Side-chain requirements of a nanobody directed at an Acidobacteriota aspartyl protease

The site considered here, on an aspartyl protease from unclassified Acidobacteriota, posed a problem of mixed chemistry. Its strands and loops placed leucine, proline and alanine beside hydroxyl-bearing and charged residues, so a binder had to cover nonpolar surface without leaving polar groups deprived of both water and partners.

Target sequence, possibly a single domain of the protein: MKAGVPAMGMFEVKVKLASLTAPGRTEEVSLLVDTGATLSWIPREVLQKLGVTALSRLPFSLADGRRLERDVTAVLVTFDGRKAPVEVAFGEPGEEAVLGATALEGLGFMVEPVAKKLIPRDLLAL

Starting nanobody sequence: DVQLVESGGGLVQPGGSLRLSCAASGDPISYYSLGWYRQAPGKQRELVATIFLGDLIFYADSVKGRFTISRDNAKNTVYLQMNSLRPEDTAVYYCNAERPASPKYGNEYWGQGTLVTVSS

The predicted pose of the binder on its target:
Amino acid sequence: MKAGVPAMGMFEVKVKLASLTAPGRTEEVSLLVDTGATLSWIPREVLQKLGVTALSRLPFSLADGRRLERDVTAVLVTFDGRKAPVEVAFGEPGEEAVLGATALEGLGFMVEPVAKKLIPRDLLAL
Amino acid sequence: DVQLVESGGGLVQPGGSLRLSCAASGDPISYYSLGWYRQAPGKQRELVATIFLGDLIFYADSVKGRFTISRDNAKNTVYLQMNSLRPEDTAVYYCNAERPASPKYGNEYWGQGTLVTVSS
Repeated sequence: MKAGVPAMGMFEVKVKLASLTAPGRTEEVSLLVDTGATLSWIPREVLQKLGVTALSRLPFSLADGRRLERDVTAVLVTFDGRKAPVEVAFGEPGEEAVLGATALEGLGFMVEPVAKKLIPRDLLAL
Repeated sequence: DVQLVESGGGLVQPGGSLRLSCAASGDPISYYSLGWYRQAPGKQRELVATIFLGDLIFYADSVKGRFTISRDNAKNTVYLQMNSLRPEDTAVYYCNAERPASPKYGNEYWGQGTLVTVSS
């Protein structure tokens, strides 16, 4: 369960998700950008529409110290012309849908918190 | 924790084949998503292939149909079979192991790399 004030620069982005085994199956989803989450959390119903199934079940530590287990799968994420395969957790009803750190890393983006947007890392090298 | 050592790199002619190995010690490789990355001189490191937990595999478009990632849990080893090699495949190849959701197990482990040179 997510509690408290979100980090500076919290905002949503719309991404396209695709099945790795059937890439013509796509869904758009709005996700809260959350660099404090290792994995992205995708609503179960979105993943079901893609026809993806759980690949593994992993333990997670919540911010309040509680532990839970969640099904995990992999999907292809596309945003702003960049795409990457990422592992994602199946989100349950009431849980925040988030774009986590591993997705940002795979896509090659950094968060610009003042402008509330994702910036390609190669542009920041200038 | 896991330690990774790549081997099998070398000089090969265009159209040739190489098989890279990544021997793991410590944790079983079955605990991790496993990947191969490469970095050519002056370029950013790029993903080549990944075996996710549960054995779903992804290949970069540039290598699809030519490269095959595999693993042997009994030998605790990850492989990359590279066929129809091109000069553009010249790079240092790195093995990677990742467990993204568990603070107890750490996040990411890399080998030291093995050089593949494809030239006439």

Residues were numbered sequentially along each chain, without an antibody numbering scheme. Initially, the binder's CDR2 residues F52, L56 and F58 together covered target L20, L55, A74, L76 and P85, while S33 in CDR1 formed a hydrogen bond with target E87. In CDR3, P100 rested on target L39, and A101 on target L58 and F60. Each variant was made from and compared with the best design so far, termed the parent. However plausible they may seem, all structures and binding effects described here were computed, and none was measured.

(1) The predicted consequence of F52->K + L53->M + G54->L was greatly weakened binding. In the parent, binder F52 lay against target L20, A74, P85 and E87, binder L53 met target S56 and L58, and binder G54 grazed target L55. The variant could not be placed reliably on the target. A charge on a largely nonpolar patch may have been costly, but the three effects were inseparable.

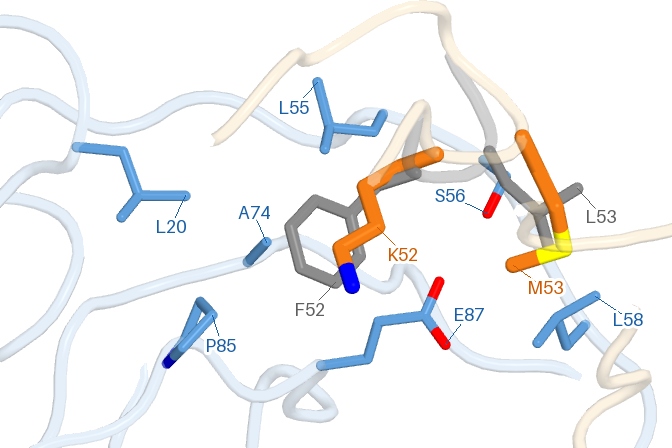
F52->K and L53->M are overlaid on the parent's pose near target L20, L58, P85 and E87, with old side chains in gray, new ones in orange and target residues in blue. In every panel, a dashed line is a polar contact in that particular model; the discussion ignores those that don't recur across predictions.

(2) Swapping in S33->T + P103->G gave a stronger predicted binder, which became the parent. Threonine retained a hydroxyl and the hydrogen bond to target E87. Whereas binder P103 had only brushed target S61, the glycine backbone formed a hydrogen bond with target T38, perhaps through greater loop freedom. Binder L53 and P100 lost their packing against target L58 and L39, respectively. Neither mutation could be credited alone.

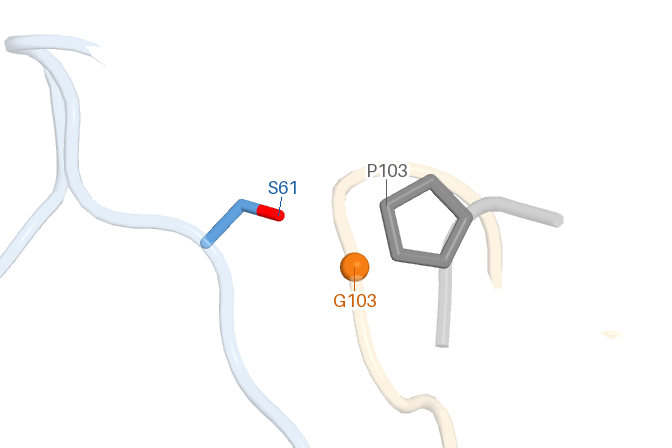
P103->G is shown with target S61.

(3) In the presence of F52->L + L53->W + P100->A, modelled binding appeared sharply diminished. The mutations removed the ring lying on target L20 and P85, enlarged a residue that only skirted target L55 and S56, and replaced the proline resting on target L58 and E87. No dependable complex emerged, so a poorer fit of shape remained a conjecture.

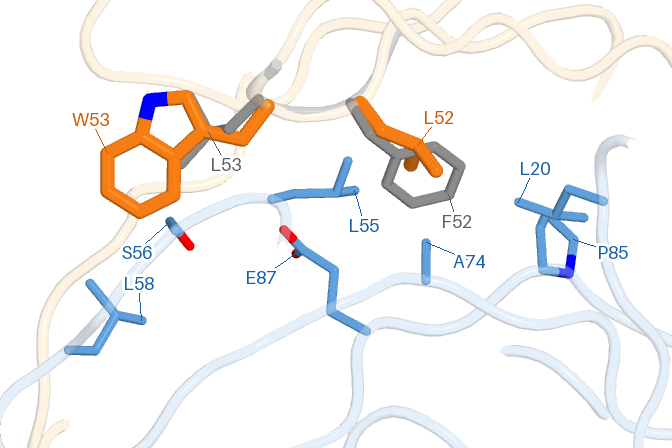
F52->L and L53->W are overlaid on the parent's pose near target L20, L55, S56 and P85.

(4) F52->K + L56->Y + F58->L + E98->Y resulted in much weaker predicted binding. All three original CDR2 side chains had converged on target L20, whereas binder E98 had scarcely reached target T102. The new contacts were uncertain, although disruption of that nonpolar cluster was a reasonable explanation.

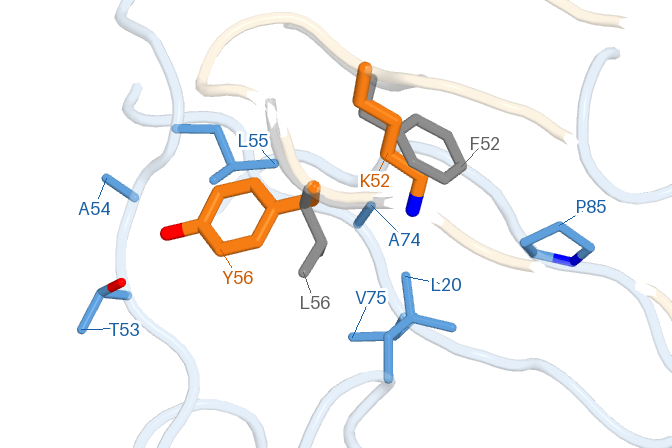
F52->K and L56->Y are superimposed on the parent's pose beside target L20, L55, A74 and P85.

(5) With F58->Y swapped in, the nanobody ended up a stronger predicted binder, and the mutation was carried forward. Tyrosine kept the packing on target L76 and P85, though not on L20. Elsewhere, binder P100 regained target L39, and binder K104 gained a backbone hydrogen bond to target T38. The ring presumably preserved the fit while adding a polar edge, but no specific partner for the hydroxyl explained the gain.

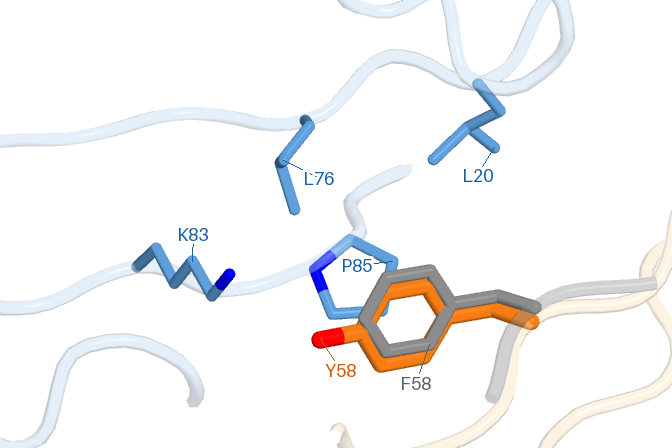
F58->Y is shown with target L20, L76, K83 and P85.

(6) With T33->Y + S102->N present, computed binding appeared greatly reduced. Binder T33 had hydrogen-bonded to target E87, and binder S102 had sat against target F60 and S61. Tyrosine carries its hydroxyl much farther from the backbone and may have been unable to keep that bond, but no trustworthy structure was available to check this, and the asparagine may also have contributed.

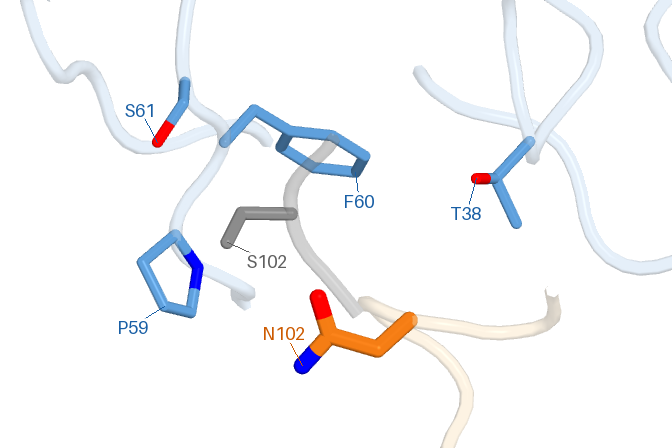
S102->N is overlaid on the parent's pose near target T38, P59, F60 and S61.

(7) The expected consequence of G54->S + S102->R was a large loss of binding. The glycine had made only slight contact with target L55, while the serine at 102 had adjoined target F60 and S61. The variant's placement was unresolved. Either a restricted CDR2 backbone or the bulk and charge of arginine could have been responsible.

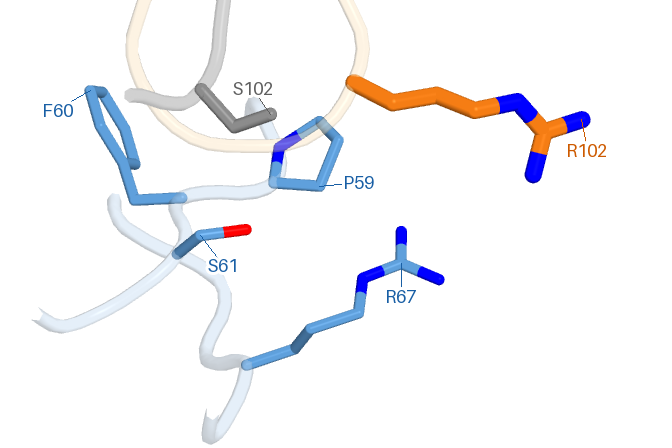
S102->R is laid onto the parent's pose beside target P59, F60, S61 and R67.

(8) Substituting F52->R alone left a far weaker predicted binder. Phenylalanine had spanned target L20, A74, P85 and E87, and no convincing complex was obtained with arginine. Although the nearby target E87 might seem to invite a positive charge, any such attraction apparently failed to replace the ring's nonpolar packing.

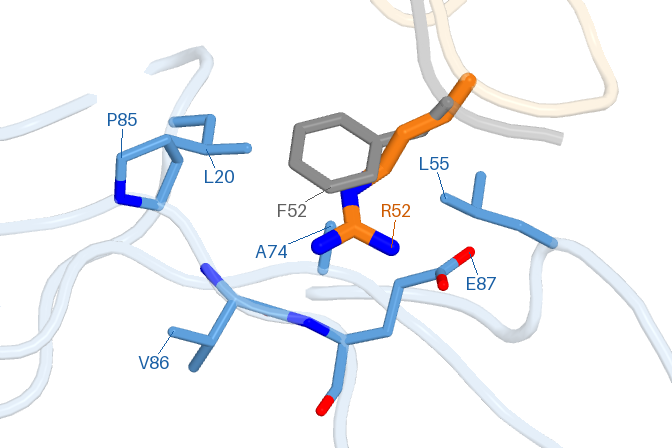
F52->R is overlaid on the parent's pose among target L20, A74, P85 and E87.

(9) In the presence of F52->S, predicted binding fell steeply. The new contacts could not be established, but serine was probably too short and polar to cover target L20, A74 and P85. Introducing a charge was therefore not the only way to compromise this position.

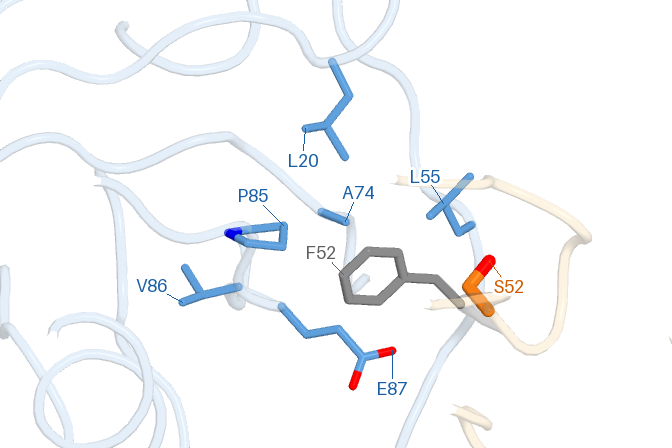
F52->S is superimposed on the parent's pose near target L20, A74, P85 and E87.

(10) F52->H + L53->S + S102->V + G106->Q led to severely weakened binding in the model. Binder L53 and G106 had been marginal to the interface, whereas binder F52 had covered the patch around target P85 and binder S102 had met target F60 and S61. No reliable arrangement was found. A smaller, more polar ring at 52 was a plausible cause, confounded by the other mutations.

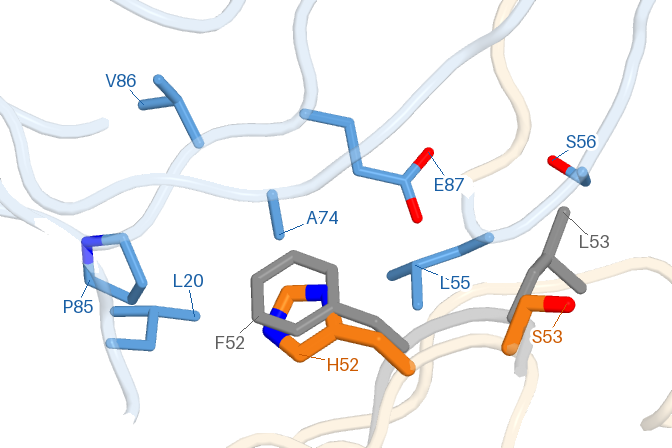
F52->H and L53->S are shown with target L20, L55, S56, P85 and E87.

(11) Swapping in F52->W produced a much weaker predicted binder. Tryptophan preserved aromatic character, yet the variant found no well-defined position on the target. Together with the arginine and serine results, this suggested that the space bounded by target L20, A74, P85 and E87 selected for size and shape as well as hydrophobicity.

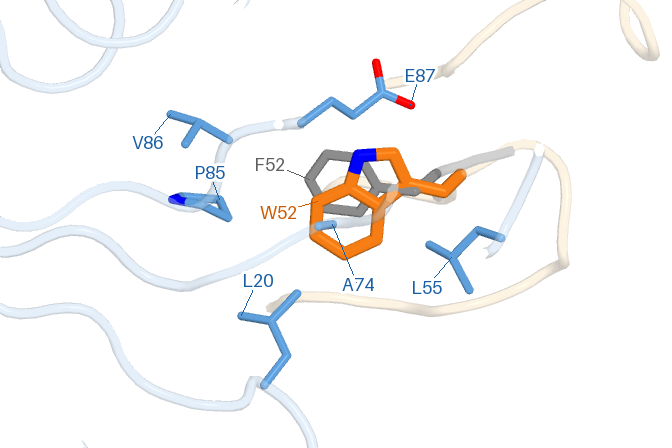
F52->W is laid onto the parent's pose among target L20, A74, P85 and E87.

(12) In the presence of Y58->F + P100->K, modelled binding appeared greatly diminished. Binder F58 still lay on target L76 and P85. The lysine kept proline's contacts with target L39 and E87, exchanged target L58 for T102, and formed a salt bridge with E87. However, binder S102 lost target F60, and binder K104 lost its backbone hydrogen bond to target T38. The salt bridge may have been outweighed by lysine desolvation, loop rearrangement and the reversal of variant 5.

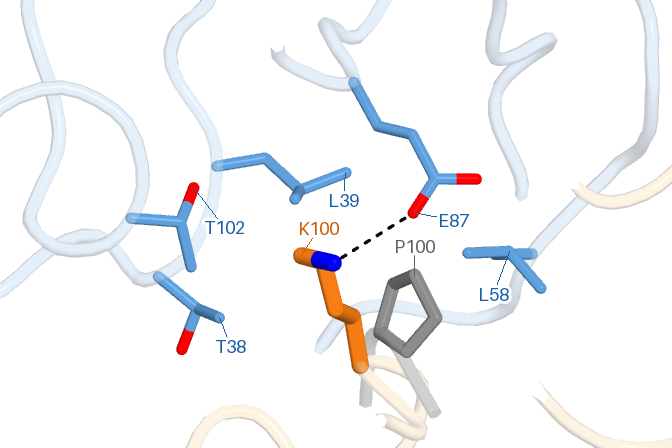
P100->K is shown with target T38, L39, L58, E87 and T102.

(13) The computed consequence of Y58->D + P100->R was far weaker binding. The tyrosine had covered target L76 and P85, and the proline had touched target L39, L58 and E87. Both replacements put charge where nonpolar packing had been, a likely penalty, although the resulting structure was too uncertain to interpret.

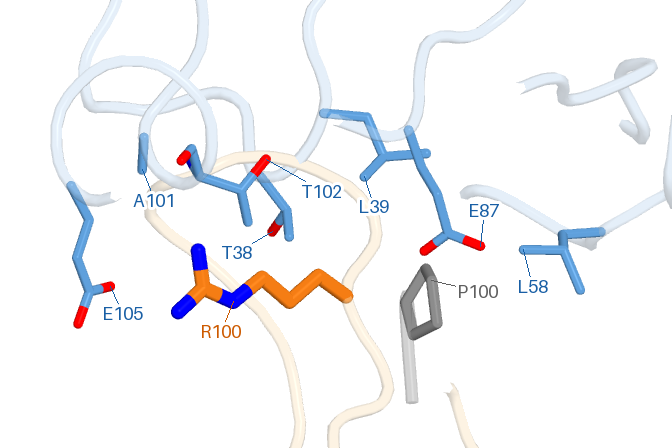
P100->R is overlaid on the parent's pose near target L39, L58, E87 and T102.

(14) Introducing I57->T + S102->L + Y105->R yielded a stronger predicted binder and a new parent. Where serine had met target F60 and S61, leucine lay along target L58, P59 and F60, a nonpolar stretch that plausibly suited it. Binder position 57 had no persistent contact before or after, and position 105 traded a glancing contact with target T38 for one with T35. Binder Y58 gained target L20, while binder P100 lost target L39 and binder K104 its hydrogen bond to target T38. The leucine's contribution was not isolated.

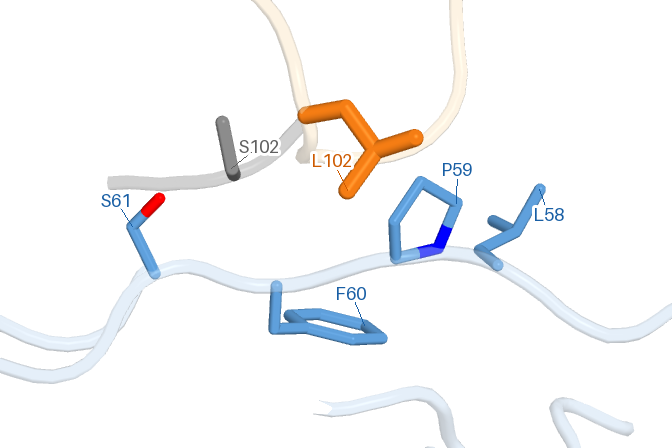
S102->L is shown with target L58, P59, F60 and S61.

(15) With L53->H + Y58->H + L102->Y present, predicted binding appeared much reduced. Binder L53 had been peripheral, but Y58 had covered target L20, L76 and P85, and binder L102 had lined target L58, P59 and F60. More polar rings may have disturbed both patches, though no credible complex was available to show it.

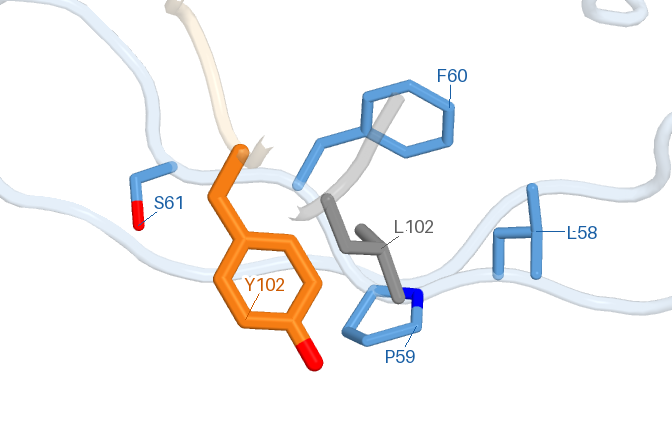
L102->Y is superimposed on the parent's pose beside target L58, P59, F60 and S61.

(16) The predicted consequence of G54->R + E98->K + P100->Y + K104->G was strengthened binding, and all four mutations were retained. Proline had rested only on target L58, whereas tyrosine reached target T38, L39, E87 and T102, a mixed surface that may have suited a hydroxyl-bearing ring. Binder R54 and F52 both gained packing on target L55. Binder position 98 lost its faint contact with target T102, and position 104, previously unengaged, grazed target T38. Broader coverage probably helped, but could not be assigned to one mutation.

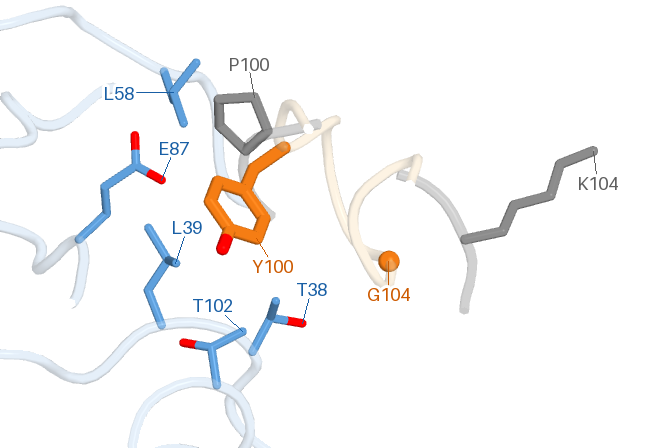
P100->Y and K104->G are shown with target T38, L39, L58, E87 and T102.

Variant 16 was the best design overall, with a confidently modelled interface and far better predicted binding than the starting nanobody. It carried S33->T + G54->R + I57->T + F58->Y + E98->K + P100->Y + S102->L + P103->G + K104->G + Y105->R.

Final sequence: DVQLVESGGGLVQPGGSLRLSCAASGDPISYYTLGWYRQAPGKQRELVATIFLRDLTYYADSVKGRFTISRDNAKNTVYLQMNSLRPEDTAVYYCNAKRYALGGRGNEYWGQGTLVTVSS

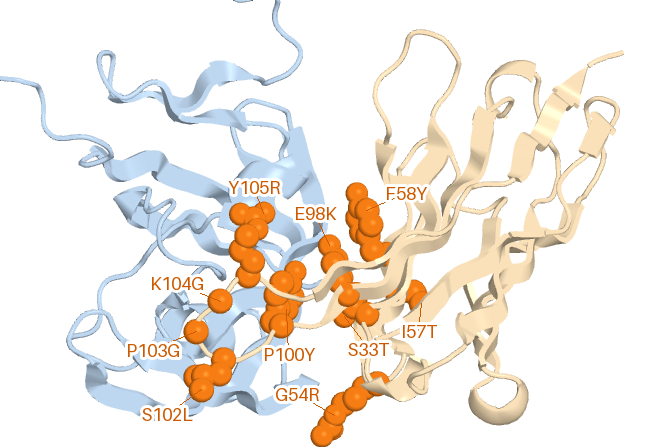
The whole final complex is shown with the target in pale blue, the binder in pale orange and side chains differing from the start as orange spheres.

Taken together, the predictions favored a nonpolar CDR2 core, with binder F52, L56 and Y58 spread over target L20, L55, A74, L76 and P85. The clearest preferences, each supported by single mutations, were for phenylalanine at binder position 52 and for tyrosine over phenylalanine at 58. Combined mutations pointed less firmly to a small hydroxyl-bearing residue at binder position 33 facing target E87, tyrosine at 100 near target T38 and L39, leucine at 102 beside target P59 and, in the final complex, R67, and glycines at binder positions 103 and 104. The framework added untested contacts, with binder L47 on target P85, binder Q44 on target D122, and a salt bridge from binder D61 to target K83. The predictions disfavored charged, small polar or oversized side chains at binder position 52 and, more tentatively, charge at 58 or 100, even where a salt bridge to target E87 could form.